The target is a bacterial DUF192 domain-containing protein. Its site combines strands, loops and a short helical stretch, and the binder is a nanobody (VHH). All structures and binding outcomes here come from computation, and none has been measured.

Target sequence: MAGRRAVHERTGKVLAEKLEMPRTFIGRGIGLMFRRTLEPGRGMWIAPCNGIHMMFMSFAIDAVFLDGRERVRKVYRNLPAWWGVVWLEWGAHSVLELPSGSTAGIDLQPGDRVVIA

Starting nanobody: EVQLAESGGGLVEPGGSLRLSCAASGRITSNTGVGWGRQAPGKQRELVATISSLLPPSYVDSVKGRFTISRDNAKNTVYLQMNSLKPEDTAVYYCNAFLINGRVFTLASWGQGTQVTVSS

Folding the sequences together gives this model.
Amino acid sequence: MAGRRAVHERTGKVLAEKLEMPRTFIGRGIGLMFRRTLEPGRGMWIAPCNGIHMMFMSFAIDAVFLDGRERVRKVYRNLPAWWGVVWLEWGAHSVLELPSGSTAGIDLQPGDRVVIA
Amino acid sequence: EVQLAESGGGLVEPGGSLRLSCAASGRITSNTGVGWGRQAPGKQRELVATISSLLPPSYVDSVKGRFTISRDNAKNTVYLQMNSLKPEDTAVYYCNAFLINGRVFTLASWGQGTQVTVSS
Repeated sequence: MAGRRAVHERTGKVLAEKLEMPRTFIGRGIGLMFRRTLEPGRGMWIAPCNGIHMMFMSFAIDAVFLDGRERVRKVYRNLPAWWGVVWLEWGAHSVLELPSGSTAGIDLQPGDRVVIA
Repeated sequence: EVQLAESGGGLVEPGGSLRLSCAASGRITSNTGVGWGRQAPGKQRELVATISSLLPPSYVDSVKGRFTISRDNAKNTVYLQMNSLKPEDTAVYYCNAFLINGRVFTLASWGQGTQVTVSS
């Protein structure tokens, strides 16, 4: 099950068509670091995660923080490369890192479920 | 694992000062940061300040210029100096440890909390 699809349940809108899920400690720490680009419809689902920094990233992202039931905790749109930081989102368990703009036009509200399959 | 013990809370008048201490015990790595959070009655817990060896200290806007986080490496203790206290600073203050794994922060442990009450 290499790639997973992420859909905002309430609206039916697609957040990602094919997510990577790093399974190792080192892989989660690296995330999207050092990648040149991130194609539309792609992304990464990192768990566990309470926060992220953007040093050594080559592009901005949209970051959707989820709780342990994959419900939205917080959405950060266009988190900038190098200087972007989300310190600690208490109550979060994971993050979806998506191309910047992937959440545009999607009404993501705290408590909404994201179906990842 | 890191175990945390907070102390220094109490009752203080508006404009007063308190210093909170967070003594860490157990195994500490260079990729461990410490944060202070607080939770007022009926409100969600919020981050107040962080310190680590890898990143600069940070503060929530409502405490900038009034609170200072610092670390004494010899004592493995982190302090939160709270000056010019206001009634809205009343909360249970929690110390927490977090791990830094490359780009990712994860919460590792919590203290039990210490009550700070600012009232006349």

Numbering runs sequentially along each chain, without an antibody scheme. At the start, the nanobody's CDR3 makes backbone hydrogen bonds with target Gly29, Asn50, Gly51 and His53. CDR2 rests on target Trp87, while framework and CDR3 residues gather around target Trp90. Each variant is built on the baseline, meaning the best design so far, and compared with it.

Following Thr106Leu in CDR3, the complex shows essentially unchanged predicted binding. Both side chains rest on target Pro48, so the extra hydrocarbon seems to find nothing new. The baseline stays.

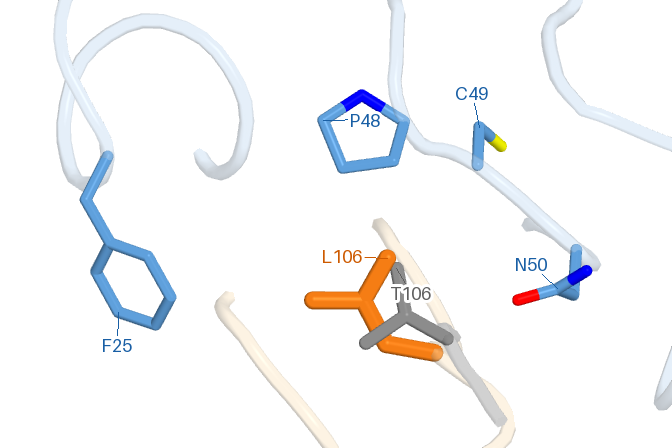
Thr106Leu, with the old side chain gray, the new one orange, and target Phe25, Pro48, Cys49 and Asn50 blue. Here and below, any dashes link polar atoms that lie close in one sampled model; the discussion ignores those that don't recur across predictions.

With Phe105Pro in CDR3, the binder is predicted to bind far less readily. The phenylalanine pairs its backbone with target Asn50 and Gly51 and lies against Gly51, Ile52, His53, Val86 and Trp87. The variant cannot be placed reliably on the target. Proline lacks both the aromatic ring and a backbone NH, so it plausibly disrupts packing and pairing together. Phe105 stays.

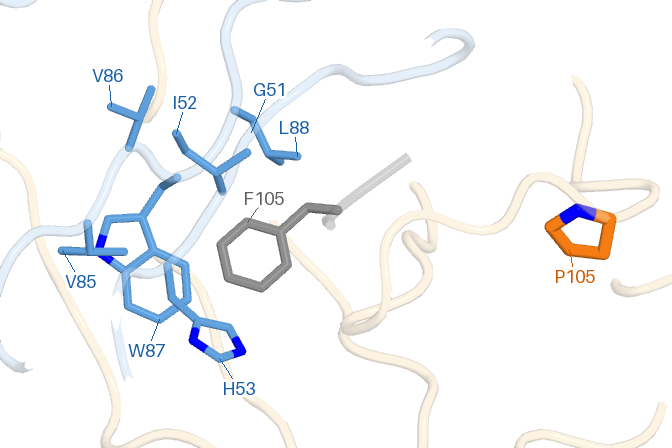
Phe105Pro laid onto the earlier design's pose, near target Gly51, His53 and Trp87.

Leu55Glu in CDR2 plus Thr106Ile leaves predicted affinity about where it was. Glutamate touches target Trp87 as leucine does, and isoleucine takes over the contact with target Pro48. Neither gains a partner, and neither is carried forward.

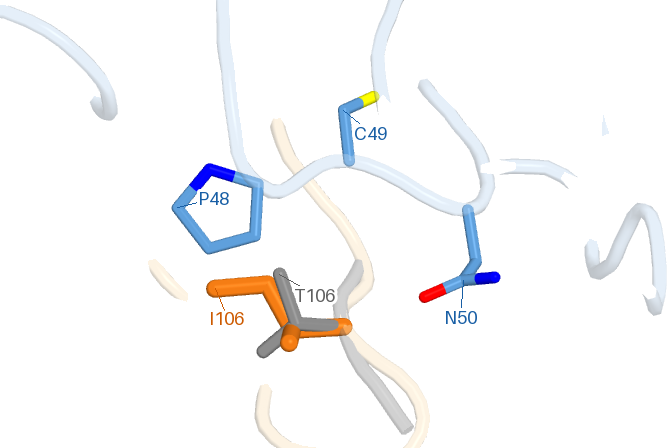
Thr106Ile beside target Pro48, Cys49 and Asn50.

The Leu55Phe and Arg103Lys double mutant looks like an improvement in predicted binding. Phe55 keeps target Trp87 and also reaches His53, both reasonable partners for an aromatic ring. In CDR3, Lys103 retains arginine's backbone bonds to target Gly29 and His53, its packing against Met33 and Met57, and its salt bridge to Glu97. It trades an additional hydrogen bond to the target's His53 backbone for packing against Ile30, Gly31 and His53. Either mutation could be responsible, and both enter the baseline.

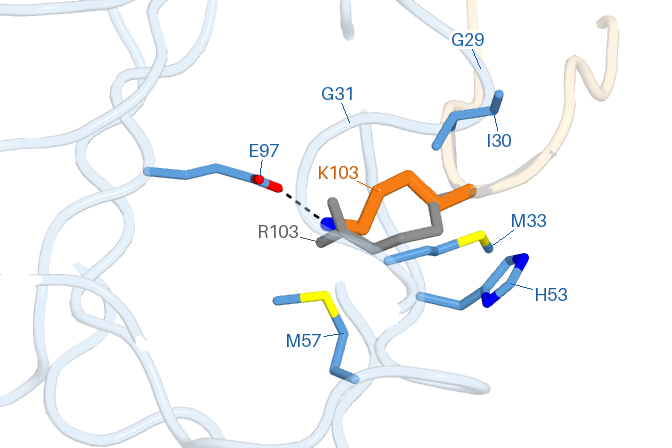
Arg103Lys among target Ile30, Met33, His53, Met57 and Glu97.

Following Phe105Ile, the complex shows impaired binding in the model. The backbone pairing survives, but the side chain no longer reaches target His53, Val85 or Val86, and nearby CDR3 residues lose contacts too. Being hydrophobic is apparently not enough without the ring's reach and shape. The variant is dropped.

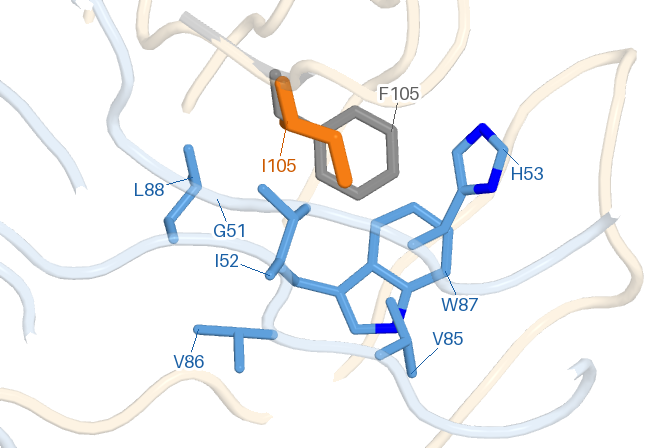
Phe105Ile beside target Ile52, His53, Val85, Val86 and Trp87.

Given Ser52Gln and Ser58Asp in CDR2, the binder is expected to bind more readily. Ser52 has no consistent partner, whereas the longer glutamine reaches target Trp87. Asp58 keeps serine's packing and hydrogen bond with that tryptophan, and a carboxylate may be a better acceptor for the indole NH. Binder Phe55 also picks up target Met55. The credit cannot be divided, and both mutations are kept.

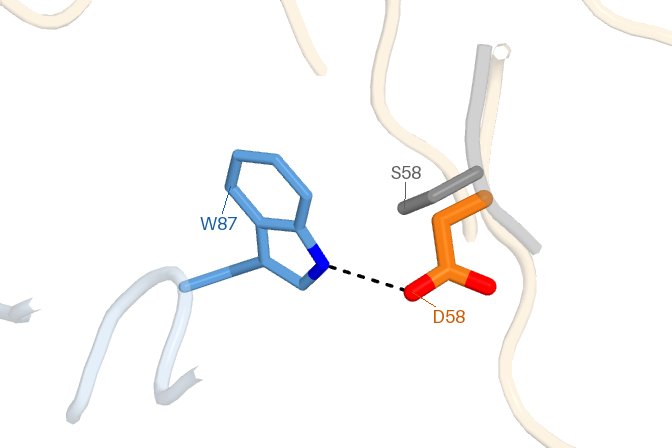
Ser58Asp next to target Trp87.

Thr106Leu, tried on this updated baseline, makes no real difference to computed affinity. The residue's only partner is still target Pro48. Binder Leu107 gains a contact with target Leu88 to no evident benefit, so threonine remains.

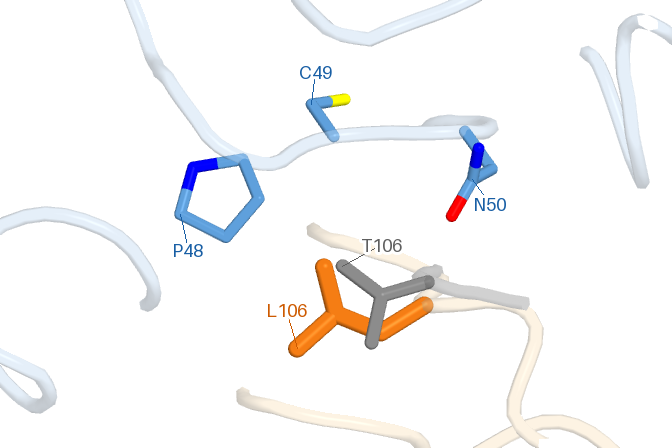
Thr106Leu with target Pro48, Cys49 and Asn50.

Honestly, the Thr50Met and Lys103Asp mutant looks like a big step backward in predicted binding. Met50 in CDR2 sits on target Trp87 as threonine does. Asp103 keeps the backbone bonds but loses the salt bridge to target Glu97 and the contacts with Ile30 and Met57, while picking up Met55. Elsewhere, binder Gln52 and Phe98 come away from target Trp87. Putting a short acid near a glutamate is the likely problem, though methionine may contribute. Both are discarded.

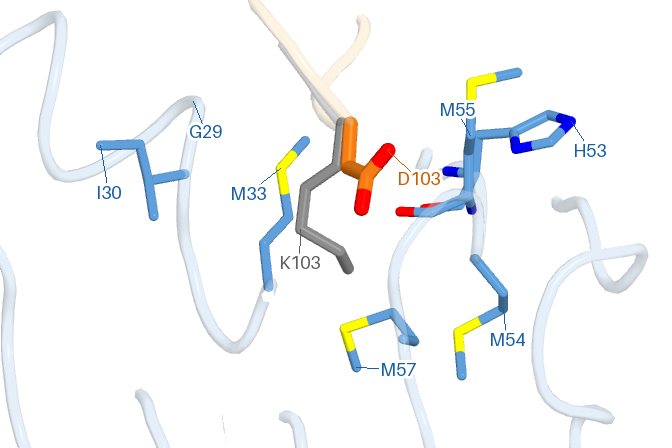
Lys103Asp among target Ile30, Met33, His53, Met55 and Met57.

Following Phe55Ile and Phe105Tyr, the complex shows severely impaired predicted binding. Ile55 holds target Trp87 but gives up His53 and Met55. Tyr105 keeps its backbone pairing but loses target Val85 and Val86, perhaps because its hydroxyl fits poorly by those nonpolar residues. Either loss could matter, and the baseline retains both phenylalanines.

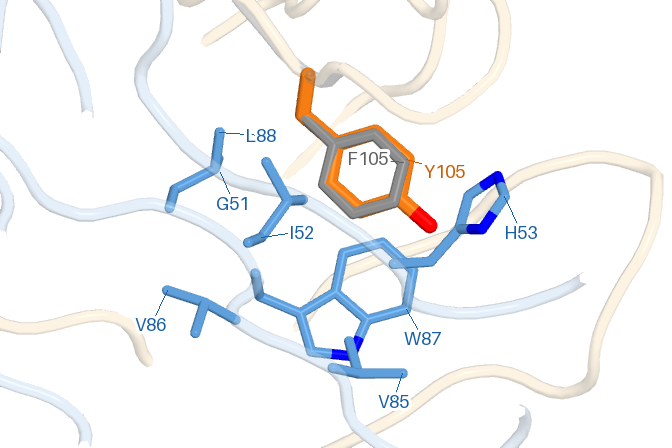
Phe105Tyr near target His53, Val85, Val86 and Trp87.

With Asn96Glu at the base of CDR3, the binder is predicted to engage the target more readily. Asparagine only grazes target Leu88 in the baseline, whereas glutamate lies against target Trp90 and hydrogen-bonds to it. The extra methylene probably brings an acceptor within range of the indole NH. This mutation joins the baseline.

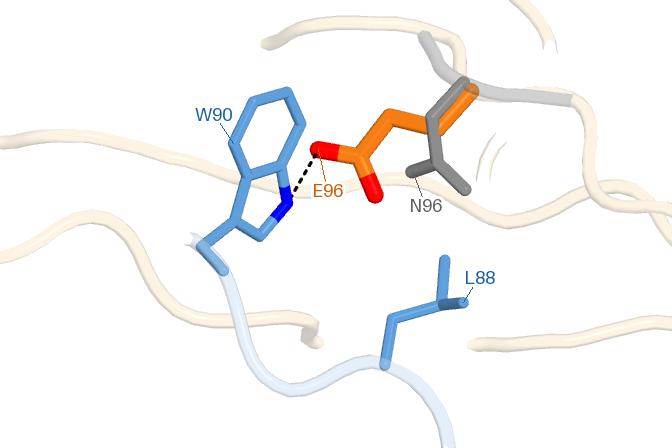
Asn96Glu with target Leu88 and Trp90.

The Phe105Ser mutation compromises modelled affinity. Serine preserves the backbone pairing and adds a hydrogen bond to the backbone of target Trp87, but packing against target Ile52, His53, Val86 and Trp87 disappears. Binder Asp58 also loses its hydrogen bond. The new polar contact seems a poor exchange for the ring, and it is not kept.

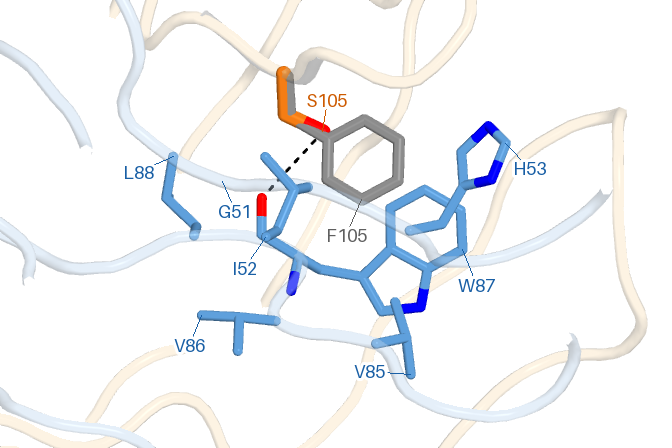
Phe105Ser beside target Gly51, Ile52, His53 and Trp87.

The Gln52Ile and Gly102Asn mutant looks like a major setback for predicted binding. Ile52 still touches target Trp87, and Asn102 in CDR3 keeps the backbone bond to target His53 while adding a contact with Gly29. Binder Phe55 loses target Met55, and binder Val104 loses target Ile46. These modest shifts do not really explain so large a drop. The baseline stands.

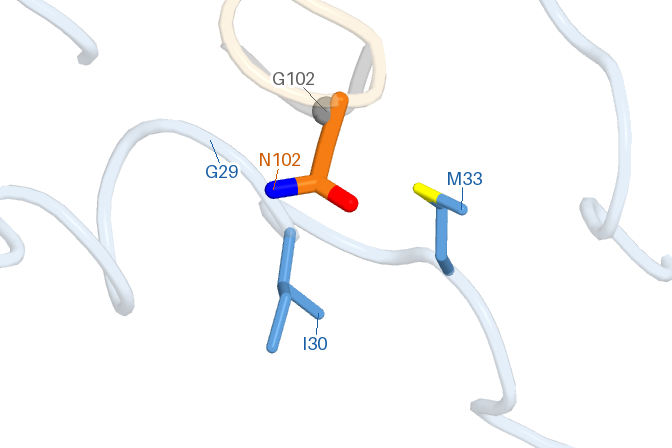
Gly102Asn near target Gly29, Ile30 and Met33.

Following Phe55Gly and Asn101Val, the complex shows weaker computed binding. Glycine gives up the ring's contacts with target His53, Met55 and Trp87. Val101 in CDR3 still leans on target Phe25, but its side chain cannot make asparagine's hydrogen bond to that residue's backbone. Both losses are plausible causes, and neither mutation is adopted.

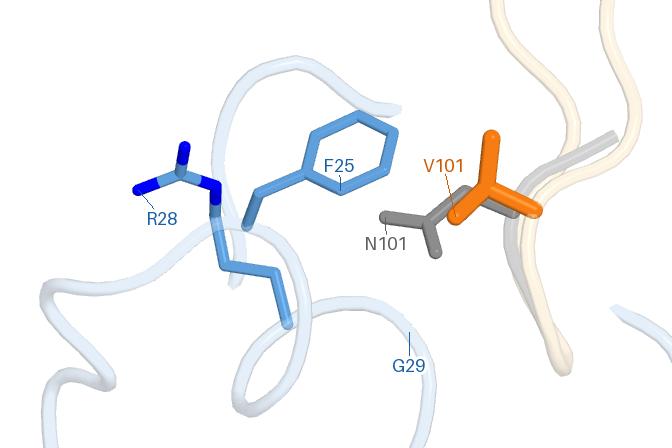
Asn101Val beside target Phe25, Arg28 and Gly29.

Carrying Asp58Glu and Phe105Val, the binder is expected to bind much less readily. Glu58 reproduces aspartate's contacts with target Trp87. Val105 keeps the backbone pairing but loses target Ile52, His53 and Val86, and binder Phe55 and Lys103 also stop packing against that histidine. The earlier variants make valine the stronger suspect, although it is not isolated here. Both are set aside.

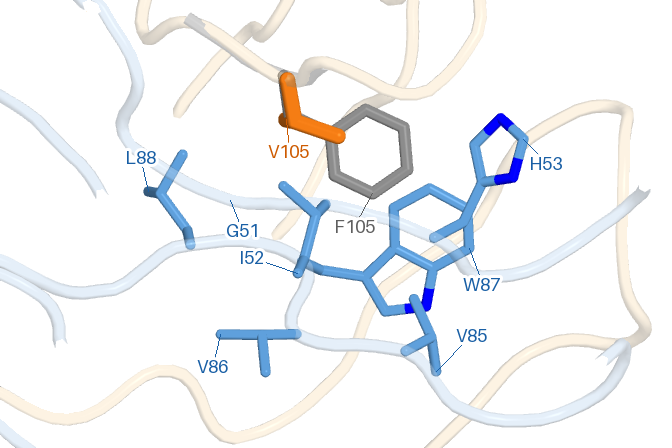
Phe105Val with target Ile52, His53, Val86 and Trp87.

The Phe98Ser mutation in CDR3 badly compromises predicted affinity. Phenylalanine spans target Trp87 and Leu88, while serine touches only Trp87. Binder Phe55 and Asp58 lose their hold on that tryptophan as well, which suggests the ring helps organize the surrounding interface. Phe98 stays.

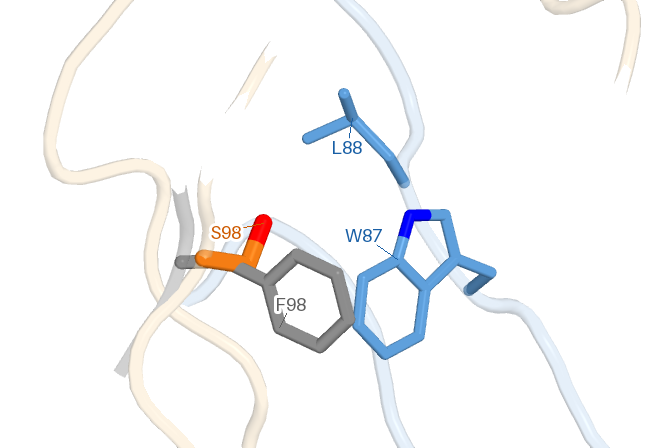
Phe98Ser next to target Trp87 and Leu88.

Honestly, the Gly102Gln mutant looks like a wash in the model. Glutamine keeps the backbone bond to target His53 and adds contacts with Gly29 and Ile30, while binder Val104 loses target Ile46. The position apparently has room for a side chain, so simply losing glycine is unlikely to explain the drop with Gln52Ile and Gly102Asn. The baseline is unchanged.

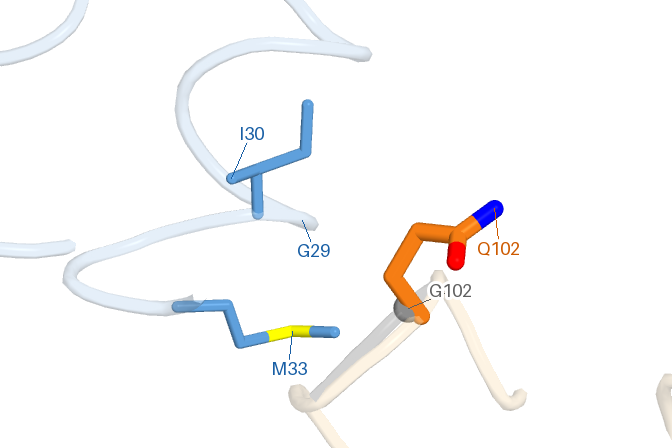
Gly102Gln near target Gly29, Ile30 and Met33.

The best design overall carries Ser52Gln, Leu55Phe, Ser58Asp, Asn96Glu and Arg103Lys. It is predicted to bind far better than the starting nanobody, and its interface is modelled with confidence.

Final sequence: EVQLAESGGGLVEPGGSLRLSCAASGRITSNTGVGWGRQAPGKQRELVATIQSLFPPDYVDSVKGRFTISRDNAKNTVYLQMNSLKPEDTAVYYCEAFLINGKVFTLASWGQGTQVTVSS

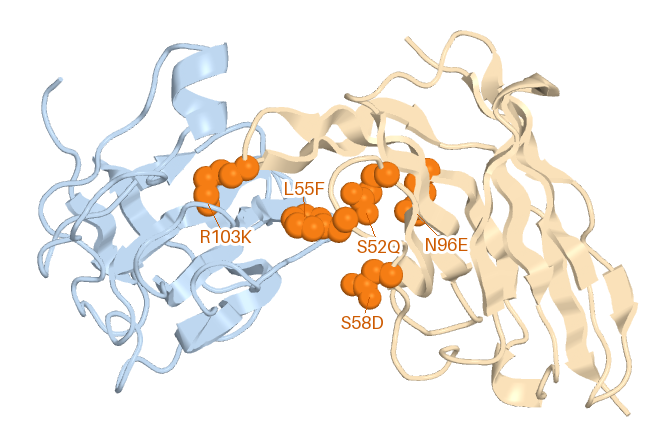
The whole final complex, with the target pale blue, the binder pale orange and the side chains that differ from the start as orange spheres.

For this target, the predictions favor a CDR3 whose backbone pairs with target Asn50, Gly51 and His53, with phenylalanine at binder position 105 to cover the adjoining surface and another at 98 against target Trp87 and Leu88. At binder position 103 they favor a long, positive side chain that lies along the target's methionines and reaches its Glu97.

The target's tryptophans seem to reward packing combined with hydrogen-bond acceptors. Binder Glu96 against target Trp90 is the clearest case, while the support for binder Gln52, Phe55 and Asp58 around target Trp87 comes from paired mutations. Binder position 106 tolerates leucine or isoleucine, and 102 tolerates glutamine, without predicted gain. The predictions argue against replacing Phe105, especially with proline, and against shrinking Phe98. Less directly, they also disfavor an acid at 103 or giving up the ring at 55.